# Changes to a minibinder against 6-carboxy-5,6,7,8-tetrahydropterin synthase

The target was bacterial 6-carboxy-5,6,7,8-tetrahydropterin synthase.

Target sequence: MNKLICKSFTFEAAHNLTTTTNDKNKNIHGHSFHVKIYIKGEVKKNGMIVDFFILDKTVKKLKDKLDHSYLNDIKEIKTPTLENIGSWIWKQIKPTLKNLYKVDVARKTCGESFSIFK

Starting binder sequence: MTPRERYNALRAEARRAAAEVKRRHPGMPRESVETDGRIVEAVPDDKPATEQDVRKLARFLELLRQLLRQQ

Structure prediction before any mutation:
């Protein structure tokens, strides 16, 4: 039986995915991004798969970089598509949390999402 | 000026720029208008503003002004 815990958060950031479009409201404006982080494992003797405090600290570090930023300025993300944002988040978490199972990144207002998992 | 004082001055400018973007683009989705507002208001008065917060807001103000110039 697979056991997962999930920590979610939201951040607001600006991005530009096209260089020239006149009918997309000038390309540069804010979006709200919804992120879910899943950790897989067994419940240990302390009753936890992982302490949510560690997840809270991880989320704070991610939000310090992502929230109210211009994502195009984060060079490691490259073009700030959902795919690249999600992949970057995975790379930020995996070294600290080896049992990372899945990262979801979504823009709920347009029904679009990206998932990366192993 | 302290980072908080610089942030507050930029926020006043960003509020005006965001309002002008909204005025010039009445078809802009409500969710985008609200999200722009949350970016401008990201650091509330009861929290310290960092140098990074100042740089992020200055960058967003620059982007808003670029949108206004494209008219």
């Amino acid at each position: 039986m697979n056991k997962l815990i999930c920590k979610s958060f939201t951040f607001e950031a600006a991005h530009n995915l096209t260089t020239t479009t006149n009918d997309k409201n000038k390309n540069i404006h804010g979006h709200s991004f919804h992120v879910k982080i899943y950790i897989k494992g067994e419940v240990k003797k302390n009753g936890m798969i992982v302490d949510f405090f560690i997840l809270d600290k991880t989320v704070k570090k991610l939000k310090d970089k992502l929230d109210h930023s211009y994502l195009n300025d984060i060079k490691e993300i490259k073009t700030p598509t959902l795919e690249n944002i999600g992949s970057w988040i995975w790379k930020q978490i995996k070294p600290t949390l080896k049992n990372l199972y899945k990262v979801d990144v979504a823009r709920k207002t347009c029904g679009e999402s990206f998932s990366i998992f192993k | 000026m302290t980072p908080r004082e610089r942030y507050n001055a930029l926020r006043a400018e960003a509020r005006r720029a965001a309002a002008e973007v909204k005025r010039r683009h009445p078809g802009m989705p409500r969710e985008s208008v609200e999200t722009d507002g949350r970016i401008v208001e990201a650091v509330p008065d009861d929290k310290p503003a960092t140098e990074q917060d100042v740089r992020k807001l200055a960058r967003f103000l620059e982007l808003l002004r670029q949108l206004l110039r494209q008219q």

All structures and effects on binding described here were computed, and none was tested by experiment.

1. With methionine in place of the binder's Arg38, the complex was predicted to be less stable. Arginine had formed a salt bridge with the target's Glu12, and the mutant could not be placed reliably. Losing the charge pair was the likely cost. The starting design remained the template, the best design so far and the basis for the next mutant.

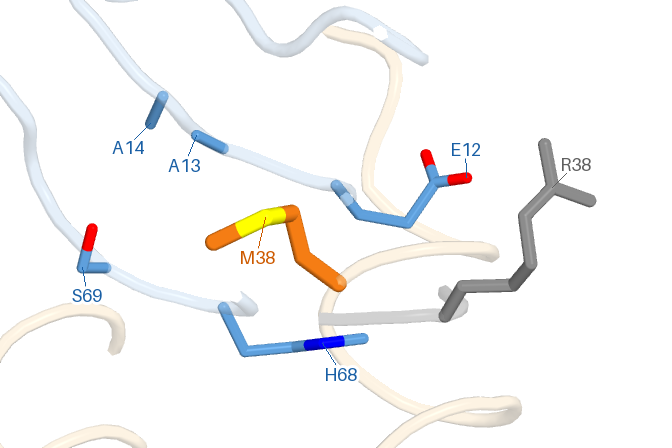
Methionine (orange) in place of Arg38 (gray), with target residues including Glu12 and His68 in blue. Only one of the repeated predictions is pictured each time, with dashes for its possible hydrogen bonds; the text counts only contacts that most of the models share.

2. The modeled interaction of the mutant with tyrosine in place of Gln70 was essentially unaffected. Glutamine, near the end of the binder's third helix, had no consistent partner, whereas the ring lay against the target's Asn25. That extra contact apparently added little, and the change was not kept.

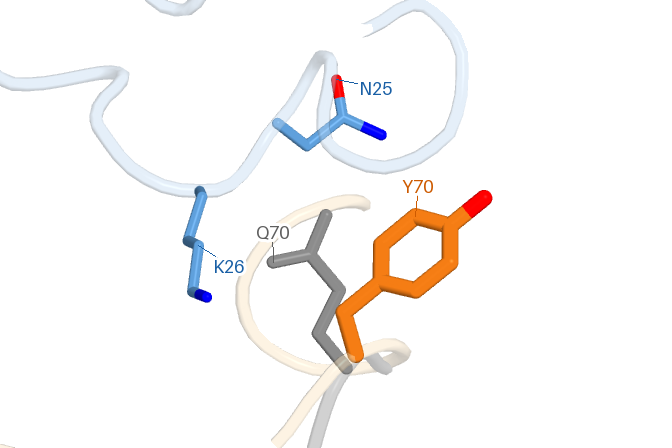
Tyrosine in place of Gln70, with target Asn25 and Lys26.

3. Introducing tryptophan in place of Gln66 gave tighter predicted binding. Glutamine in the third helix had only grazed the target's Ile28, while tryptophan rested against it. The broad indole ring probably covered this hydrophobic loop residue better than a polar amide could. This mutant became the template.

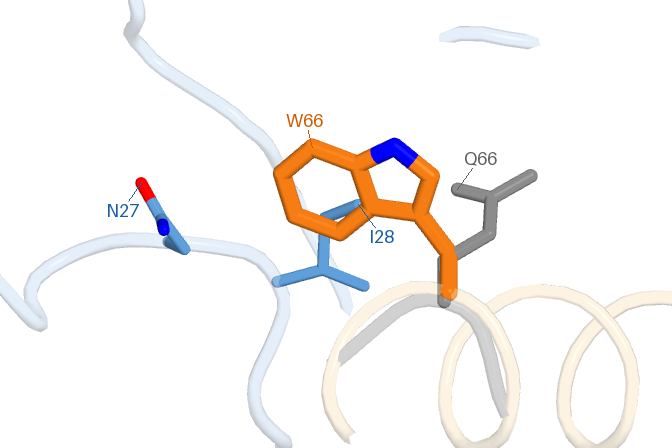
Tryptophan in place of Gln66, with target Asn27 and Ile28.

4. With leucine in place of Asp36 and aspartate in place of Ala42, the computed complex was far less stable. Asp36, in the second helix, had hydrogen-bonded to target His29 and the Gly30 backbone, and Ala42, in a loop, had touched target His68. No dependable binding mode remained. Lost hydrogen bonds or a charge at a close contact could have been responsible, but neither change was tried alone.

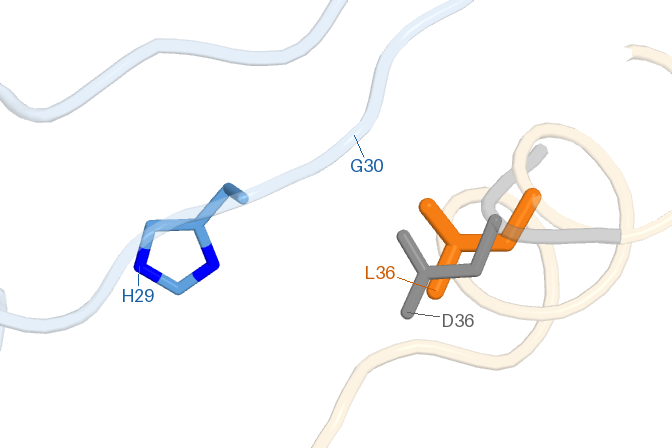
Leucine in place of Asp36, with target His29 and Gly30.

5. The predicted interaction of the mutant with histidine in place of Asp53 and glutamine in place of Lys56 suffered greatly. In the third helix, Asp53 had hydrogen-bonded to target His68, while Lys56 had lain along target His68 and Ser69 and bonded to the backbone of Asp64 and Asp67. The mutant's position was uncertain, and the loss could not be assigned to either change.

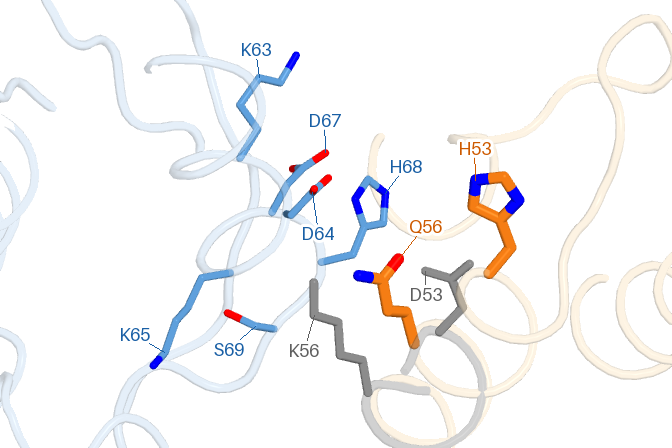
Histidine in place of Asp53 and glutamine in place of Lys56, with target Asp64, Asp67 and His68.

6. Putting threonine in place of the binder's Ser32 led to much looser predicted binding. This second-helix serine had only brushed target His29 and Gly30. Such slight contacts did not explain why an added methyl group left the binder without a settled position.

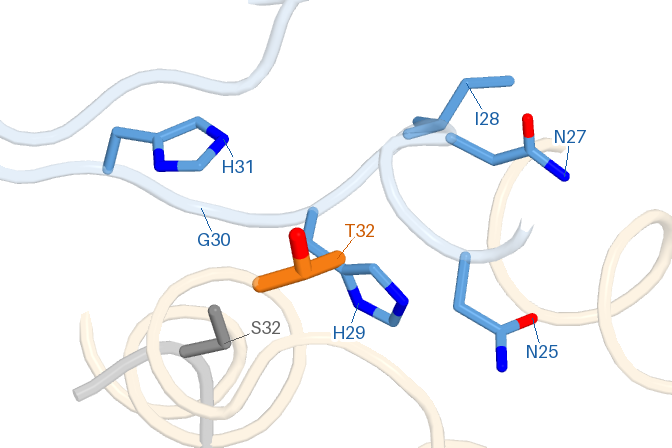
Threonine in place of binder Ser32, overlaid on the template's pose, with target His29 and Gly30.

7. With tyrosine in place of Lys56 and threonine in place of Leu67, the modeled complex was far less stable. Leu67 had only skimmed target Asn27, Ile28 and His29, whereas Lys56 had bonded to the target backbone at Asp64 and Asp67. That made the lysine a plausible source of the loss, though the paired changes and poorly defined complex left this open.

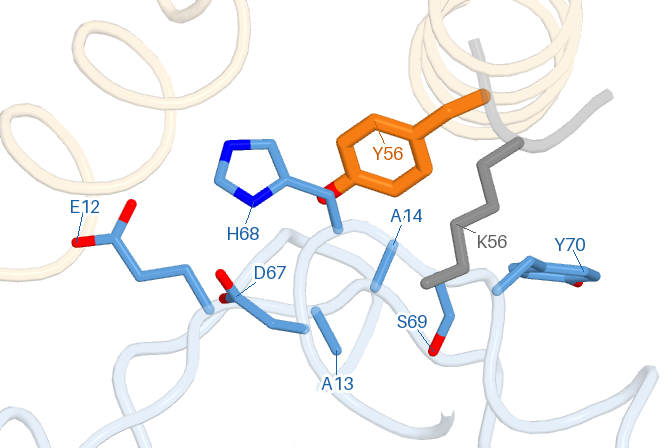
Tyrosine in place of Lys56, with target Asp67, His68 and Ser69.

8. The computed interaction of the mutant with valine in place of Thr35 suffered badly. Threonine, in the second helix, had nestled against target Glu12, Gly30, His31 and Ser32 and hydrogen-bonded to the Gly30 backbone. Valine had a similar shape but no hydroxyl, and found no reliable fit. The missing bond may have mattered for a branched residue in this particular template.

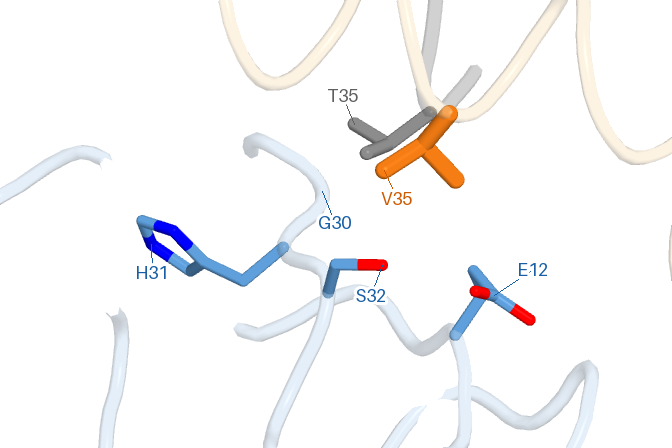
Valine in place of Thr35, with target Glu12, Gly30, His31 and Ser32.

9. Introducing alanine in place of Thr35 tightened predicted binding. Alanine still touched target Glu12, Gly30 and His31, although the hydrogen bond to Gly30 was gone, as was the one from binder Asp36 to target His29. The hydroxyl was therefore dispensable, and a smaller side chain perhaps let the helix settle more easily against the target's strands. This mutant became the template.

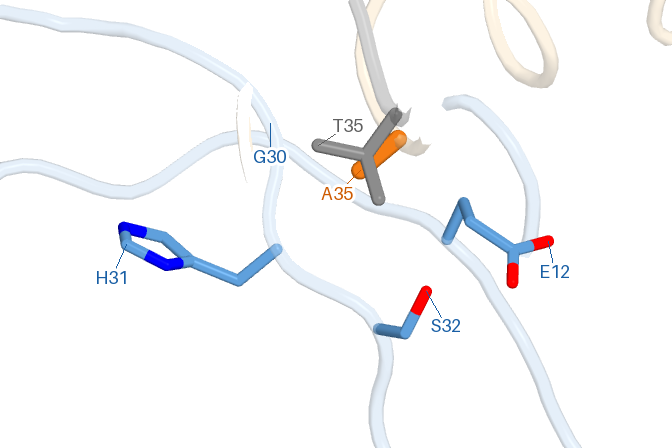
Alanine in place of Thr35, with target Glu12, Gly30, His31 and Ser32.

10. With phenylalanine in place of Arg59, the complex was expected to be much less stable. From the third helix, arginine had leaned on target Tyr70 and formed a salt bridge with Asp73. A phenyl ring might have suited the tyrosine but could not pair with the aspartate, a likely reason that no convincing arrangement emerged.

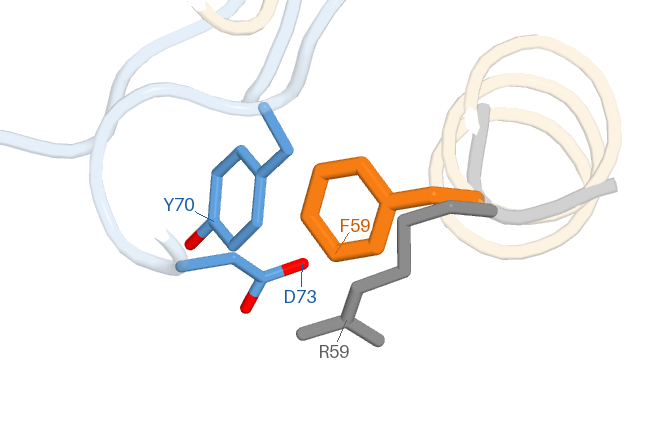
Phenylalanine in place of Arg59, overlaid on the template's pose, with target Tyr70 and Asp73.

11. The modeled interaction of the mutant with phenylalanine in place of Ile39 suffered severely. This second-helix isoleucine had fitted among target Glu12, Ala13 and His68, whereas the mutant had no clear placement. Since both side chains were hydrophobic, the ring's size or shape was the probable obstacle.

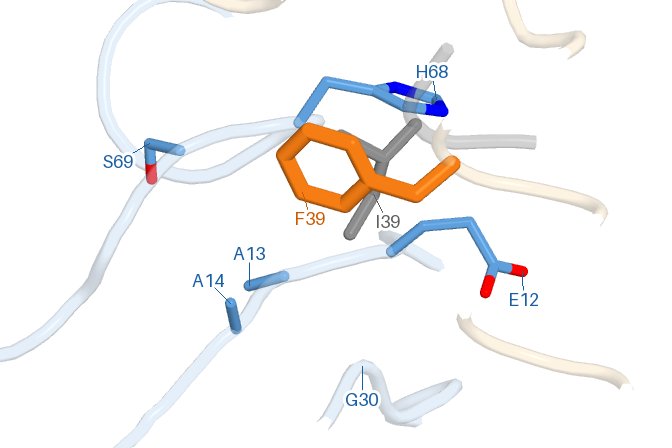
Phenylalanine in place of Ile39, with target Glu12, Ala13 and His68.

12. Putting isoleucine in place of Lys56 gave far looser predicted binding. Isoleucine lacked both the reach and the amino group that had let lysine bond to the target backbone at Asp64 and Asp67, and the complex was ill defined. This single change supported the idea that losing lysine had also hurt mutants 5 and 7.

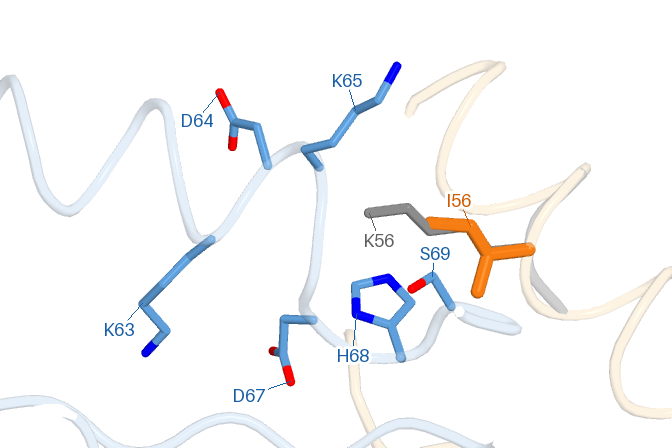
Isoleucine in place of Lys56, overlaid on the template's pose, with target Asp64, Asp67 and His68.

13. With asparagine in place of Arg38, the computed complex was far less stable. The short, neutral amide could not reproduce the salt bridge to target Glu12, and its contacts could not be established. Both a polar and a nonpolar replacement had now fared worse, suggesting a need for arginine's charge and reach.

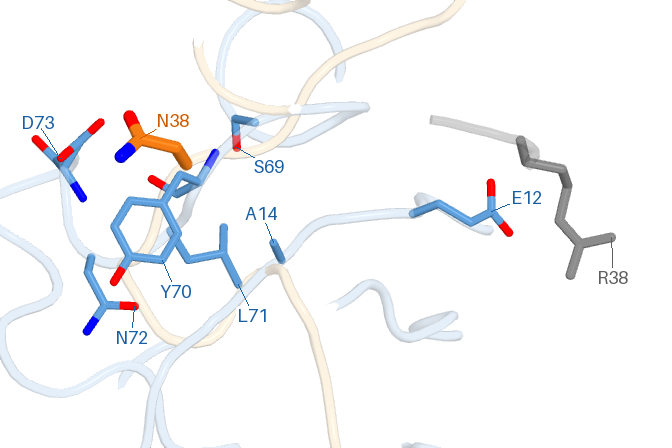
Asparagine in place of Arg38, overlaid on the template's pose, with target Glu12, Ala14 and Tyr70.

14. The predicted interaction of the mutant with histidine in place of binder Ser32 and tyrosine in place of Arg59 suffered heavily. Serine had made only glancing contact with target His29, Gly30 and His31, while arginine had paired with target Asp73. The mutant took up no definite position. Losing the salt bridge may have sufficed, as mutant 10 suggested, so histidine's own effect remained unknown.

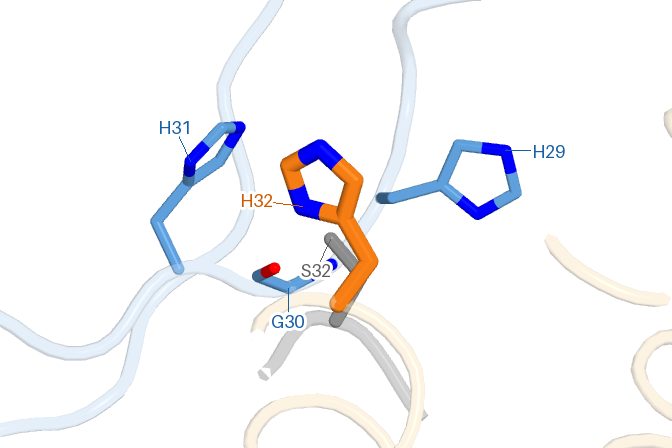
Histidine in place of binder Ser32, with target His29, Gly30 and His31.

15. Introducing threonine in place of Ala35 and histidine in place of Phe60 greatly loosened modeled binding. Alanine had met target Glu12, Gly30 and His31, and Phe60 had covered target Ala14. The new contacts were uncertain. The first change reversed an earlier gain and the second made a hydrophobic contact more polar, so both could have contributed.

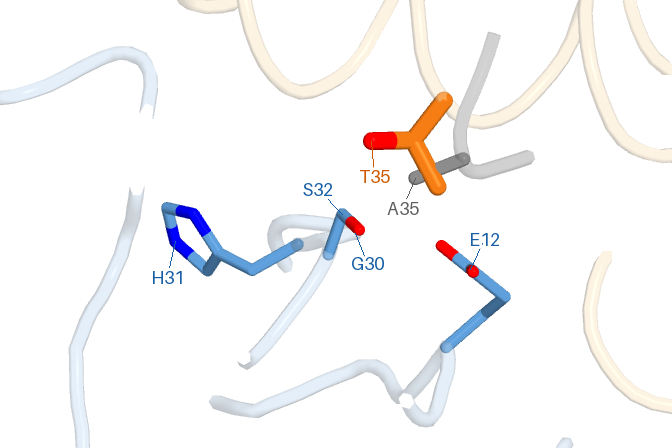
Threonine in place of Ala35, with target Glu12, Gly30, His31 and Ser32.

16. With phenylalanine in place of Asp36, the complex was predicted to be more stable. Aspartate's hydrogen bond to the target's Gly30 backbone gave way to a ring lying across Ile28, His29 and Gly30. Binder Glu31 gained a hydrogen bond to target His31, while binder Met28, Lys56 and Phe60 lost contact with target His29, Ser69 and Ala14, respectively. Broader nonpolar coverage and the new bond apparently outweighed these losses. This mutant became the template.

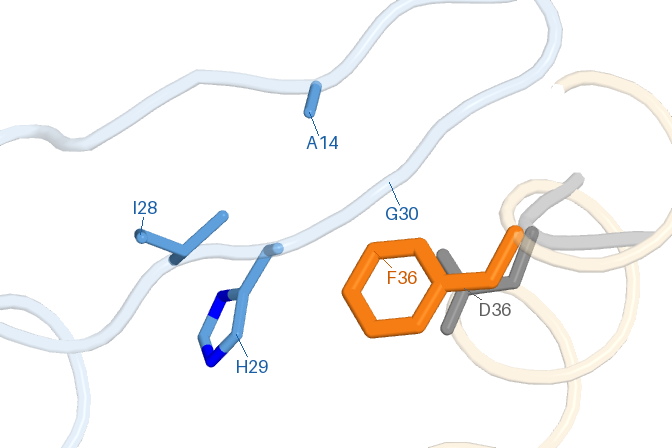
Phenylalanine in place of Asp36, with target Ile28, His29 and Gly30.

17. The computed interaction of the mutant with lysine in place of Ala35 suffered greatly. Alanine had sat directly against target Gly30 and His31, probably leaving too little room for a long, charged side chain. No trustworthy fit was found.

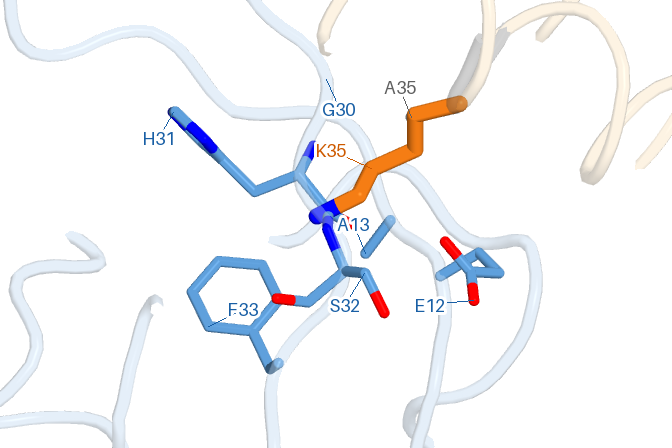
Lysine in place of Ala35, overlaid on the template's pose, with target Glu12, Gly30 and His31.

18. Putting threonine in place of binder Ser32 and valine in place of Ala35 gave tighter predicted binding. Threonine kept serine's contact with target His29 and its bond to the Gly30 backbone, and also pressed against Gly30. Valine added target Glu12 to alanine's contacts. Binder Glu31 gained a bond to the backbone of target Ser32, while binder Phe36 lost touch with target His29, and binder Ile39 with target Glu12. Each new residue had been very unfavorable alone in mutants 6 and 8, so their benefit probably depended on each other, on Phe36, or on both. Both changes were kept.

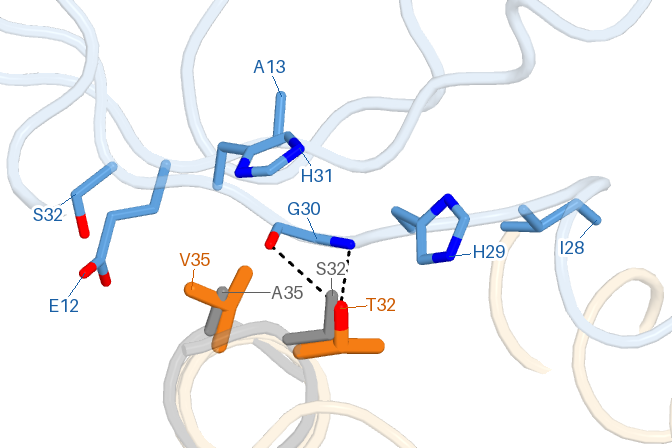
Threonine in place of binder Ser32 and valine in place of Ala35, with target Glu12, His29, Gly30 and His31.

Mutant 18 was the best design overall. It differed from the start by Thr32, Val35, Phe36 and Trp66, and was predicted to bind far better, with a confidently modeled interface.

Final binder sequence: MTPRERYNALRAEARRAAAEVKRRHPGMPRETVEVFGRIVEAVPDDKPATEQDVRKLARFLELLRWLLRQQ

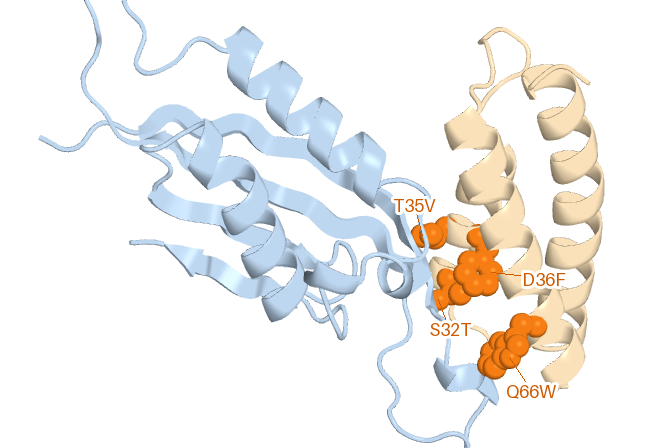
The final complex, with the target in pale blue, the binder in pale orange and the changed side chains as orange spheres.

The predictions favored a binder that engaged the target with two helices. In the second helix, compact residues at 32 and 35 fitted against the target's His29 to His31 stretch, Glu31 hydrogen-bonded to target His31, Ser32 and Thr109, Arg38 paired with target Glu12, and aliphatic Ile39 met target Ala13 and His68. Phenylalanine was preferred to aspartate at 36, although it was not among the main contacts of the final complex. In the third helix, the models favored Lys56 for the target backbone at Asp64 and Asp67, Arg59 for target Asp73, and hydrophobic Leu63 and Trp66 over target Ile28.

The predictions disfavored neutral replacements for binder Arg38, Lys56 or Arg59, phenylalanine at 39 and lysine at 35. Threonine at 32 and valine at 35 were favored only when introduced together in a template that already carried Phe36.